# Residue replacements in a minibinder against an HD domain-containing protein

The target is an HD domain-containing protein from Gammaproteobacteria.

Target sequence: MEIVTSFKLVDEILEQFRDVISKDFDGYRNHITRMLNYCHFLLPNISEQDSKKIQIAAVFHDIALWTHDRVDYLVPSYQDCHQWLEKQGLDDWKEEIQIIIDMHHLITEYKGPYNELAEVFRKADLVDFSLGFIKNGVDKSFIKEVKRAIPNANFHKTLIRFTFIQLGRNPLNPLPMMRIKNIYKN

Starting binder sequence: GKEMKKAIVRTIFLILLGYATWRYKNLPEFSRQMFLFFTILLIVFVVVETVDDVDDFDPDDPDALQ

Predicted starting complex, target first:
Amino acid sequence: MEIVTSFKLVDEILEQFRDVISKDFDGYRNHITRMLNYCHFLLPNISEQDSKKIQIAAVFHDIALWTHDRVDYLVPSYQDCHQWLEKQGLDDWKEEIQIIIDMHHLITEYKGPYNELAEVFRKADLVDFSLGFIKNGVDKSFIKEVKRAIPNANFHKTLIRFTFIQLGRNPLNPLPMMRIKNIYKN
Amino acid sequence: GKEMKKAIVRTIFLILLGYATWRYKNLPEFSRQMFLFFTILLIVFVVVETVDDVDDFDPDDPDALQ
């Protein structure tokens, strides 16, 4: 499988947020690009529409860390995505992309609505989040190639920095994104 | 210095992992998600702070954290 080092749609949307993401832009952009390679590994026959859905979801899934300066970022990330989808006339995709974004932080399997794309996305994001310790069905040789082709650019240092910021703000609730209501369970 | 920092970080990680593993059995599902997420984040923290180049890090190499 060939590695994609640039997804045009991702780069076009992310450019609109370059100033807000600021110094973290390359790290976040590269994280998105690595995880999308893992998505396409897990779904090699993905439709063009579904590929666009996961690309849009990838851009917005963590973006509220910068647009709203919040570690409990799932609701604001969906709101930024919702606004973008409305402007594109893609309102029919809101529910599926919301679920993909809402469920991406789960460590264990999601079994609710839209689980095919939501699970592929969640699995791929976890592969990158874990630095490849978790493989979720992606070949370890492919993970090595992706990591070599698409550098970290301090993304994982950025994640650690935001965790310490949240710990300083709320020592008893350092991971508030894990408290999302389970309205999408079966 | 640097070798002592690596040893200290590894030791702290092992103590935290042992405590977290003991607590995991008694946690509701939400807290299990939080425990697993925090454990992965601690592992990532150890790698980021102890490895010279994260881009060359191979989690399948038993000597990767040397």
């Amino acid at each position: 499988m060939e590695i994609v080092t640039s997804f045009k749609l991702v780069d076009e949307i992310l450019e609109q947020f370059r100033d807000v993401i600021s110094k973290d832009f390359d790290g976040y952009r590269n994280h998105i690009t690595r995880m999308l390679n893992y998505c396409h590994f897990l779904l090699p026959n993905i439709s063009e529409q579904d590929s666009k859905k996961i690309q849009i979801a990838a851009v917005f899934h963590d973006i509220a860390l910068w647009t709203h300066d919040r570690v409990d970022y799932l609701v604001p990330s969906y709101q930024d995505c919702h606004q973008w989808l409305e402007k594109q006339g893609l309102d029919d995709w809101k529910e599926e992309i919301q679920i993909i974004i809402d469920m991406h932080h789960l460590i264990t399997e999601y079994k609710g609505p839209y689980n095919e794309l939501a699970e592929v996305f969640r699995k791929a994001d976890l592969v990158d989040f874990s630095l490849g310790f978790i493989k979720n069905g992606v070949d370890k040789s492919f993970i090595k190639e992706v990591k070599r082709a698409i550098p970290n650019a301090n993304f994982h240092k950025t994640l650690i920095r935001f965790t310490f910021i949240q710990l300083g703000r709320n020592p008893l609730n350092p991971l508030p994104m894990m408290r999302i209501k389970n309205i999408y369970k079966n | 210095g640097k070798e002592m920092k690596k040893a200290i970080v590894r030791t702290i990680f092992l103590i935290l992992l042992g405590y977290a593993t003991w607590r995991y059995k008694n946690l509701p599902e939400f807290s299990r998600q939080m425990f697993l997420f925090f454990t992965i984040l601690l592992i990532v923290f150890v790698v980021v702070e102890t490895v010279d180049d994260v881009d060359d890090f191979d989690p399948d190499d038993p000597d990767a954290l040397q």

Every structure and binding outcome here comes from computation, not experiment.

## Round 1: isoleucine 43 to glycine, alanine 64 to aspartate

Together, these replacements appear detrimental to predicted binding. Ile43, in the binder's second helix, rests against target Phe133, which glycine hardly reaches. Binder loop position 64 makes no lasting contact in either form. Lost nonpolar contact and a more flexible helix may outweigh a new salt bridge from binder Asp56 to target Arg148, although neither replacement is tested alone. The starting design remains the current lead.

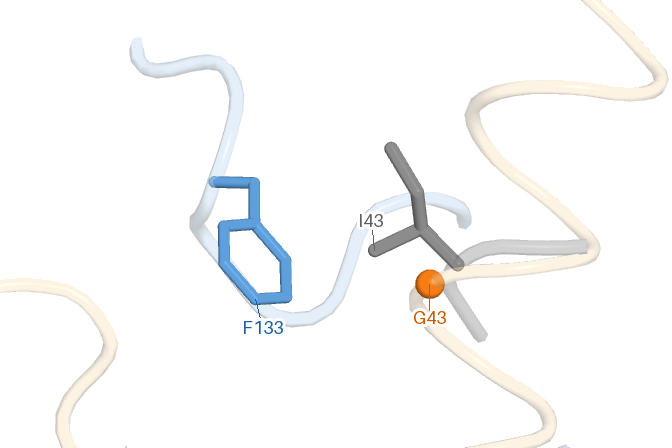
Isoleucine 43 to glycine beside target Phe133, with the old side chain gray, the new one orange and the target blue. Dashes in these pictures mark polar contacts in a single prediction; the text counts only contacts that most of the models share.

## Round 2: isoleucine 43 to valine

This variant is predicted to bind more tightly than the current lead. Valine keeps the contact with target Phe133, so a smaller branched side chain may fit the ring better, though the contacts alone do not explain the gain. Val43 is carried forward.

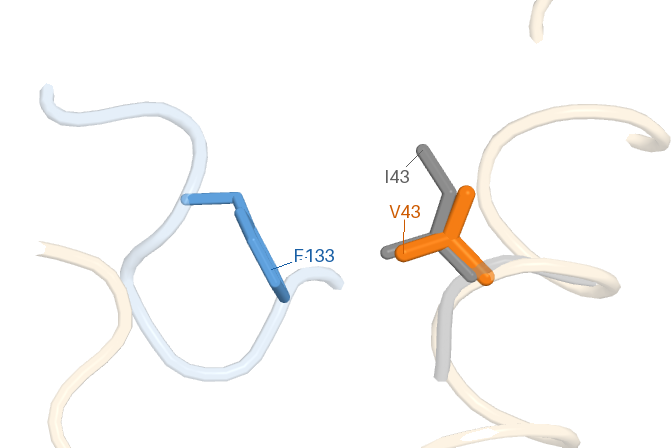
Isoleucine 43 to valine beside target Phe133.

## Round 3: serine 31 to threonine

The computed verdict is worsened binding. Neither residue at this binder loop position touches the target consistently. Binder Phe30 gains target Arg179, while binder Gln33 and Val48 lose packing against target Thr108 and His156, respectively. The effect is presumably indirect, and Ser31 stays.

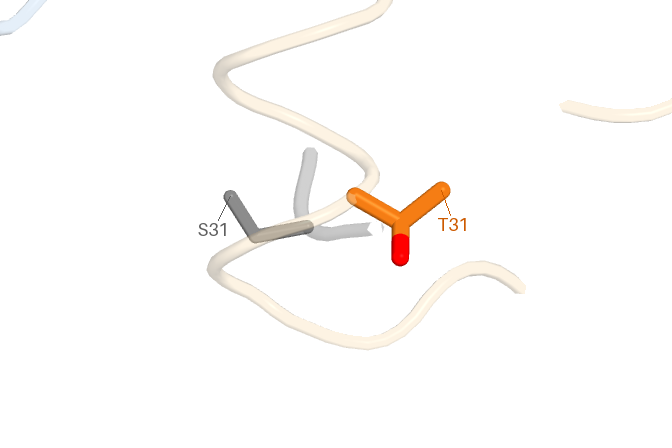
Serine 31 to threonine, with no target residue near enough to draw.

## Round 4: valine 43 to lysine

Predicted affinity falls relative to the current lead. Lysine still lies against target Phe133. Binder Tyr19 picks up target Leu172 and binder Val54 picks up target Leu131, but binder Gln33 loses its packing against target Thr108. A flexible, charged side chain may suit the aromatic ring less well than valine, which is retained.

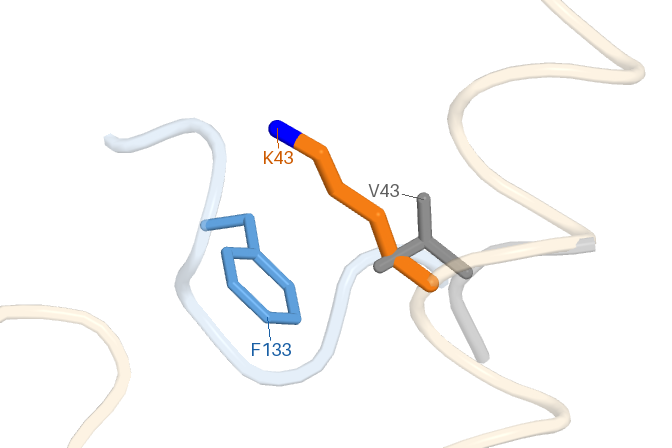
Valine 43 to lysine beside target Phe133.

## Round 5: aspartate 60 to threonine

If the binder takes this replacement, the complex is expected to form much less readily. Asp60, in the binder's C-terminal loop, makes a salt bridge with target Lys135. Threonine instead touches and hydrogen-bonds to target Lys140. A neutral hydroxyl seems a poor substitute for the charge pair, and Asp60 stays.

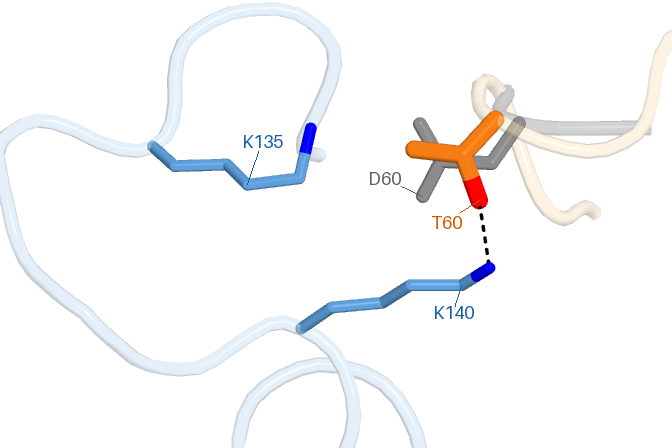
Aspartate 60 to threonine with target Lys135 and Lys140.

## Round 6: glutamine 33 to lysine, aspartate 60 to valine

With this pair, modelled association deteriorates sharply. In the current lead, Gln33 of the second helix sits against target Leu106 and Thr108, hydrogen-bonding to Thr108 and to the backbone of target Ile107 and Thr108. The variant cannot be placed reliably on the target, so its contacts are unknown. Valine cannot keep the salt bridge to target Lys135, and lysine may disrupt the glutamine's hydrogen bonds, but the effects cannot be separated. Neither is kept.

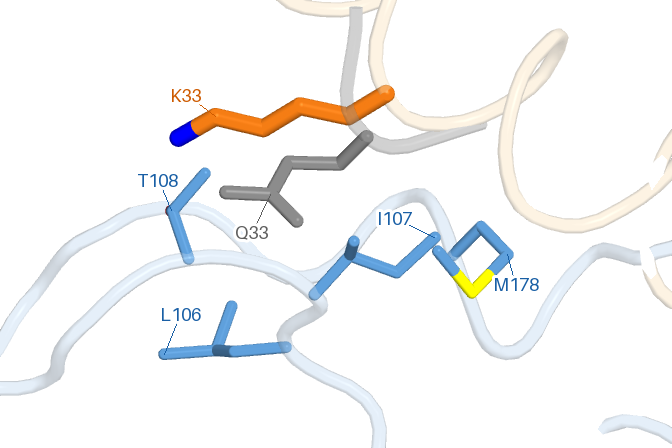
Glutamine 33 to lysine with target Leu106, Ile107, Thr108 and Met178.

## Round 7: tyrosine 19 to arginine, valine 44 to proline

These replacements appear highly detrimental to predicted binding. Tyr19, in the binder's first helix, hydrogen-bonds to the backbone of target Pro171, whereas arginine finds no stable partner. Val44, in the second helix, nestles among target Ser130, Leu131 and His156, whereas proline meets only target Phe129. Binder Gln33, Phe37 and Val47 also lose contacts. Proline may distort the helix, though either replacement could contribute, and both are dropped.

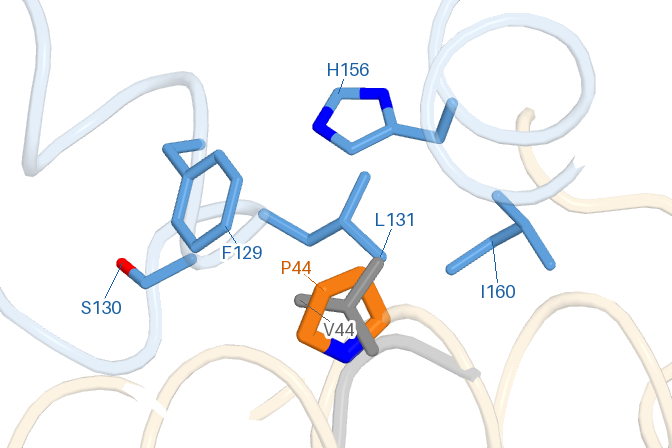
Valine 44 to proline with target Phe129, Ser130, Leu131, His156 and Ile160.

## Round 8: phenylalanine 38 to valine, isoleucine 40 to valine

This variant is predicted to bind more loosely than the current lead. Both side chains shrink on the binder's second helix. Val38 only grazes target Leu175, against which phenylalanine rests. Val40 keeps target Phe129 and Ser130 but loses Ile134. Reduced nonpolar coverage at either site could explain the result, and the larger residues stay.

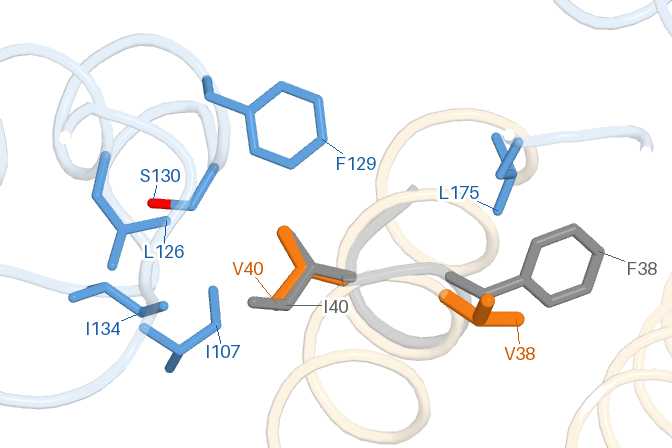
Isoleucine 40 to valine and phenylalanine 38 to valine, with target residues including Phe129, Ser130, Ile134 and Leu175.

## Round 9: phenylalanine 37 to methionine, phenylalanine 45 to tyrosine

The computed verdict on this pair is weaker binding. Both second-helix positions keep their target partners: Ile107, Phe129, Leu175 and Met178 for position 37, and Ile160 and Phe164 for position 45. Binder Leu41 trades target Thr163 for Leu175. Methionine's flexibility or tyrosine's polarity may be unfavorable on this nonpolar surface. The current lead is unchanged.

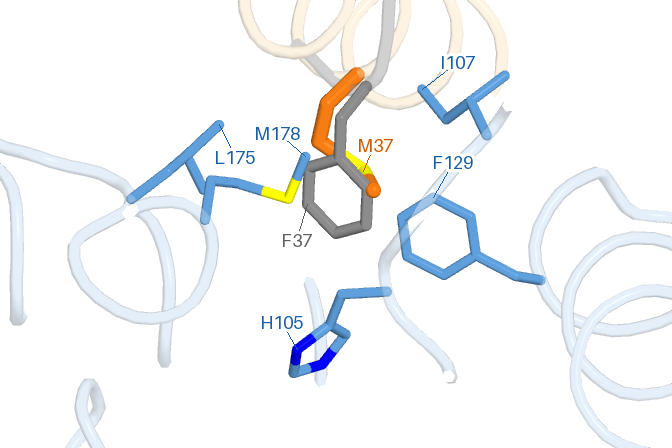
Phenylalanine 37 to methionine with target His105, Ile107, Phe129, Leu175 and Met178.

## Round 10: leucine 36 to aspartate, phenylalanine 57 to tryptophan

For this variant, predicted affinity falls. Position 36, in the binder's second helix, still touches target Ile107 but now puts a charge against it. In the binder's loop, Trp57 keeps the contact with target Phe133 and the backbone hydrogen bond to target Lys147, and adds target Leu131. Binder Val47 loses Phe133. Either the charge or the bulkier ring could be responsible, and neither is adopted.

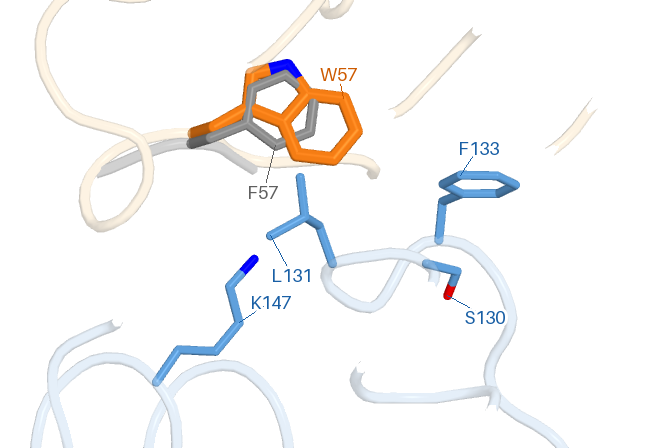
Phenylalanine 57 to tryptophan with target Ser130, Leu131, Phe133 and Lys147.

## Round 11: phenylalanine 45 to valine

If the binder takes this replacement, the complex is expected to form less readily. Binder Phe45 spans target Ile160 and Phe164, while valine reaches only Ile160. Contacts also shift elsewhere, but the simplest inference is that valine is too short to cover this patch of target helix. Phe45 stays.

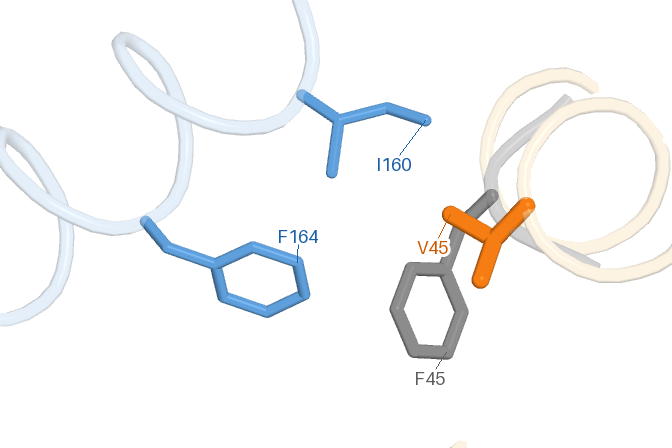
Phenylalanine 45 to valine with target Ile160 and Phe164.

## Round 12: aspartate 60 to asparagine

With asparagine, modelled association seems to deteriorate. The salt bridge to target Lys135 becomes a hydrogen bond. Because asparagine nearly matches aspartate in shape, the result points to the negative charge as the useful feature, consistent with round 5. The current lead keeps Asp60.

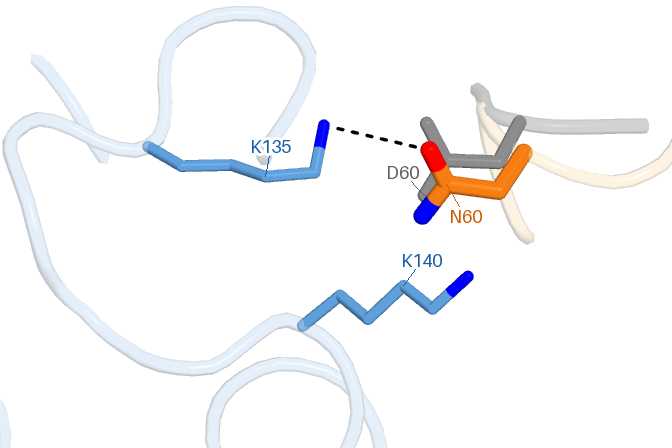
Aspartate 60 to asparagine with target Lys135 and Lys140.

## Round 13: phenylalanine 45 to tyrosine

On its own, this replacement appears detrimental to predicted binding. Tyrosine still meets target Ile160 and Phe164, but its hydroxyl gains no hydrogen bond to the target and may be costly beside these nonpolar residues. It could therefore account for round 9 without any penalty from binder Met37. Phe45 is retained.

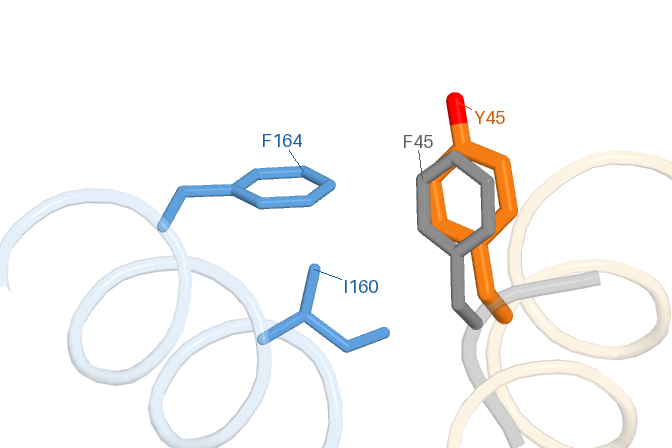
Phenylalanine 45 to tyrosine with target Ile160 and Phe164.

## Round 14: leucine 41 to tyrosine, phenylalanine 57 to isoleucine

This variant is predicted to bind far more loosely than the current lead. Leu41, in the binder's second helix, contacts target Phe129, Ile160 and Thr163. Tyrosine adds a hydrogen bond to Thr163 but loses Ile160, and binder Phe38 loses target Leu175. Binder Ile57 preserves the interactions with target Phe133 and Lys147. Crowding at position 41 or loss of the ring at 57 may be the cause, and both replacements are discarded.

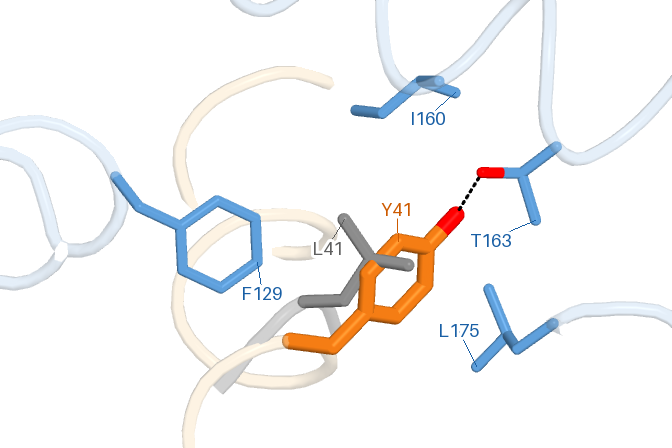
Leucine 41 to tyrosine with target Phe129, Ile160, Thr163 and Leu175.

## Round 15: arginine 23 to leucine, valine 43 to lysine

The computed verdict is greatly improved binding. Arg23, in the binder's first helix, touches target Leu172 and hydrogen-bonds to its backbone. Leucine gives up that bond but lies against both Leu172 and Pro174. More of the binder settles onto this target loop, with binder Tyr19, Leu27 and Phe30 meeting Pro171, Leu172 and Pro174, respectively. Binder Lys43 keeps the contact with target Phe133.

Lysine alone is unfavorable in round 4, so the gain is attributable to Leu23, probably because it completes a nonpolar patch around the loop. Both replacements enter the current lead.

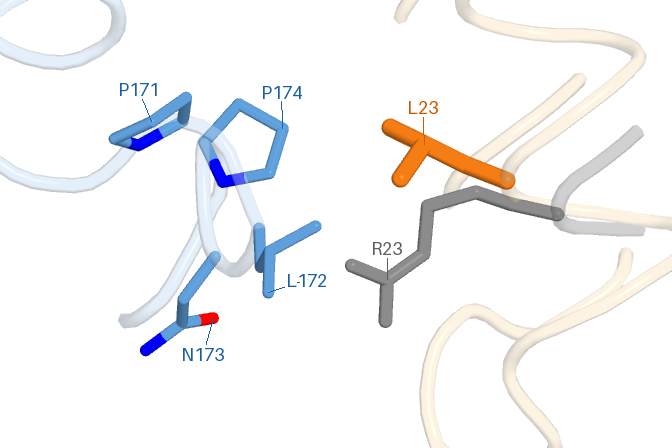
Arginine 23 to leucine with target Pro171, Leu172, Asn173 and Pro174.

## Round 16: leucine 23 to phenylalanine, valine 54 to threonine

Predicted affinity falls steeply relative to the current lead. Binder Phe23 keeps target Leu172 but exchanges Pro174 for Pro171, and binder Leu27 and Phe30 lose their contacts with that loop. In the binder's C-terminal loop, position 54 moves from target Asn152 to Leu131. The larger ring may break up the patch around position 23, although threonine may share the blame. Neither is kept.

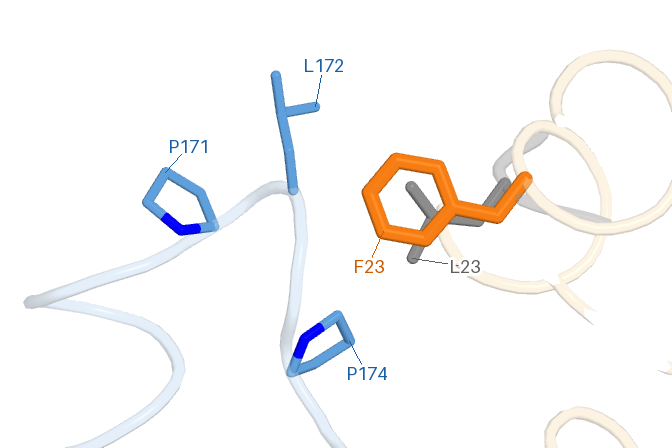
Leucine 23 to phenylalanine with target Pro171, Leu172 and Pro174.

## Round 17: glutamine 33 to glutamate, phenylalanine 45 to leucine

With this pair, modelled association seems to hold. Binder Glu33 retains glutamine's interactions with target Leu106, Ile107 and Thr108, adding packing against Ile107 and Thr108 and a hydrogen bond to the Thr108 backbone. Binder Leu45 still spans target Ile160 and Phe164. Both may be tolerated, or their effects may cancel. The current lead is unchanged.

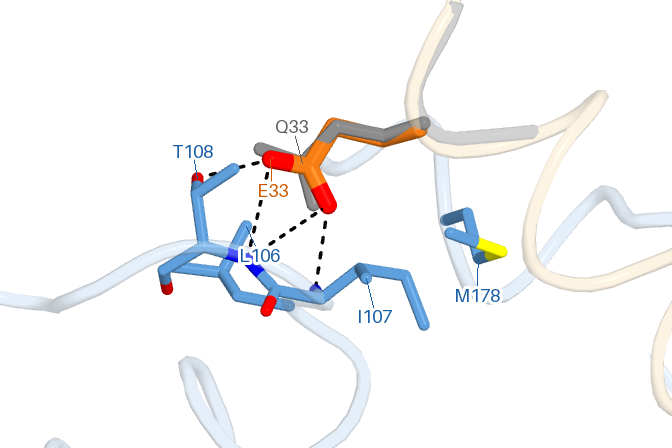
Glutamine 33 to glutamate with target Leu106, Ile107, Thr108 and Met178.

## Final design: arginine 23 to leucine, isoleucine 43 to lysine

The best design is that of round 15. It has a confidently modelled interface and is predicted to bind far better than the starting design.

Final binder sequence: GKEMKKAIVRTIFLILLGYATWLYKNLPEFSRQMFLFFTILLKVFVVVETVDDVDDFDPDDPDALQ

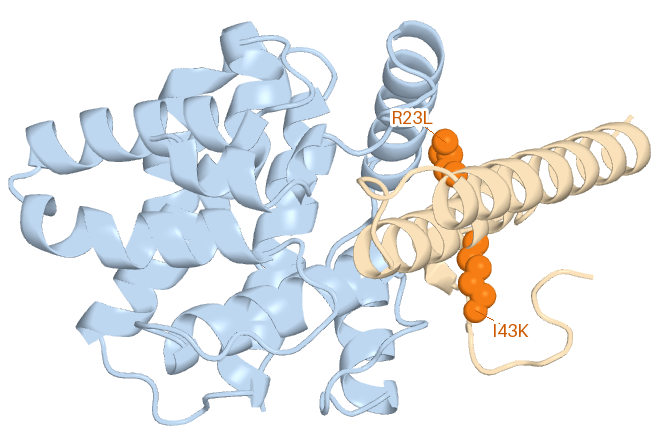
The whole final complex, with the target pale blue, the binder pale orange and the side chains that differ from the start as orange spheres.

## What the predictions favor

The predictions favor a nonpolar face on the binder's second helix, with Leu36, Phe37, Phe38, Ile40, Leu41 and Val44 covering the target around Ile107, Phe129, Leu131 and Leu175, although these positions are tested only in pairs. Binder position 45 does best with a nonpolar side chain long enough to reach target Ile160 and Phe164. At position 43, valine beats isoleucine and lysine in direct comparisons, and it remains untested alongside Leu23.

Around this core, the largest predicted gain comes with binder Leu23 against target Leu172 and Pro174. Binder position 60 favors a negative charge facing target Lys135, and position 33 suits glutamine, or possibly glutamate, for hydrogen bonds to target Ile107 and Thr108.

Single replacements argue against neutral residues at binder position 60, valine or tyrosine at 45, and threonine at 31. Paired replacements also caution, less conclusively, against glycine or proline in the second helix, smaller side chains at 38 and 40, lysine at 33, aspartate at 36, and aromatic rings at 23 or 41.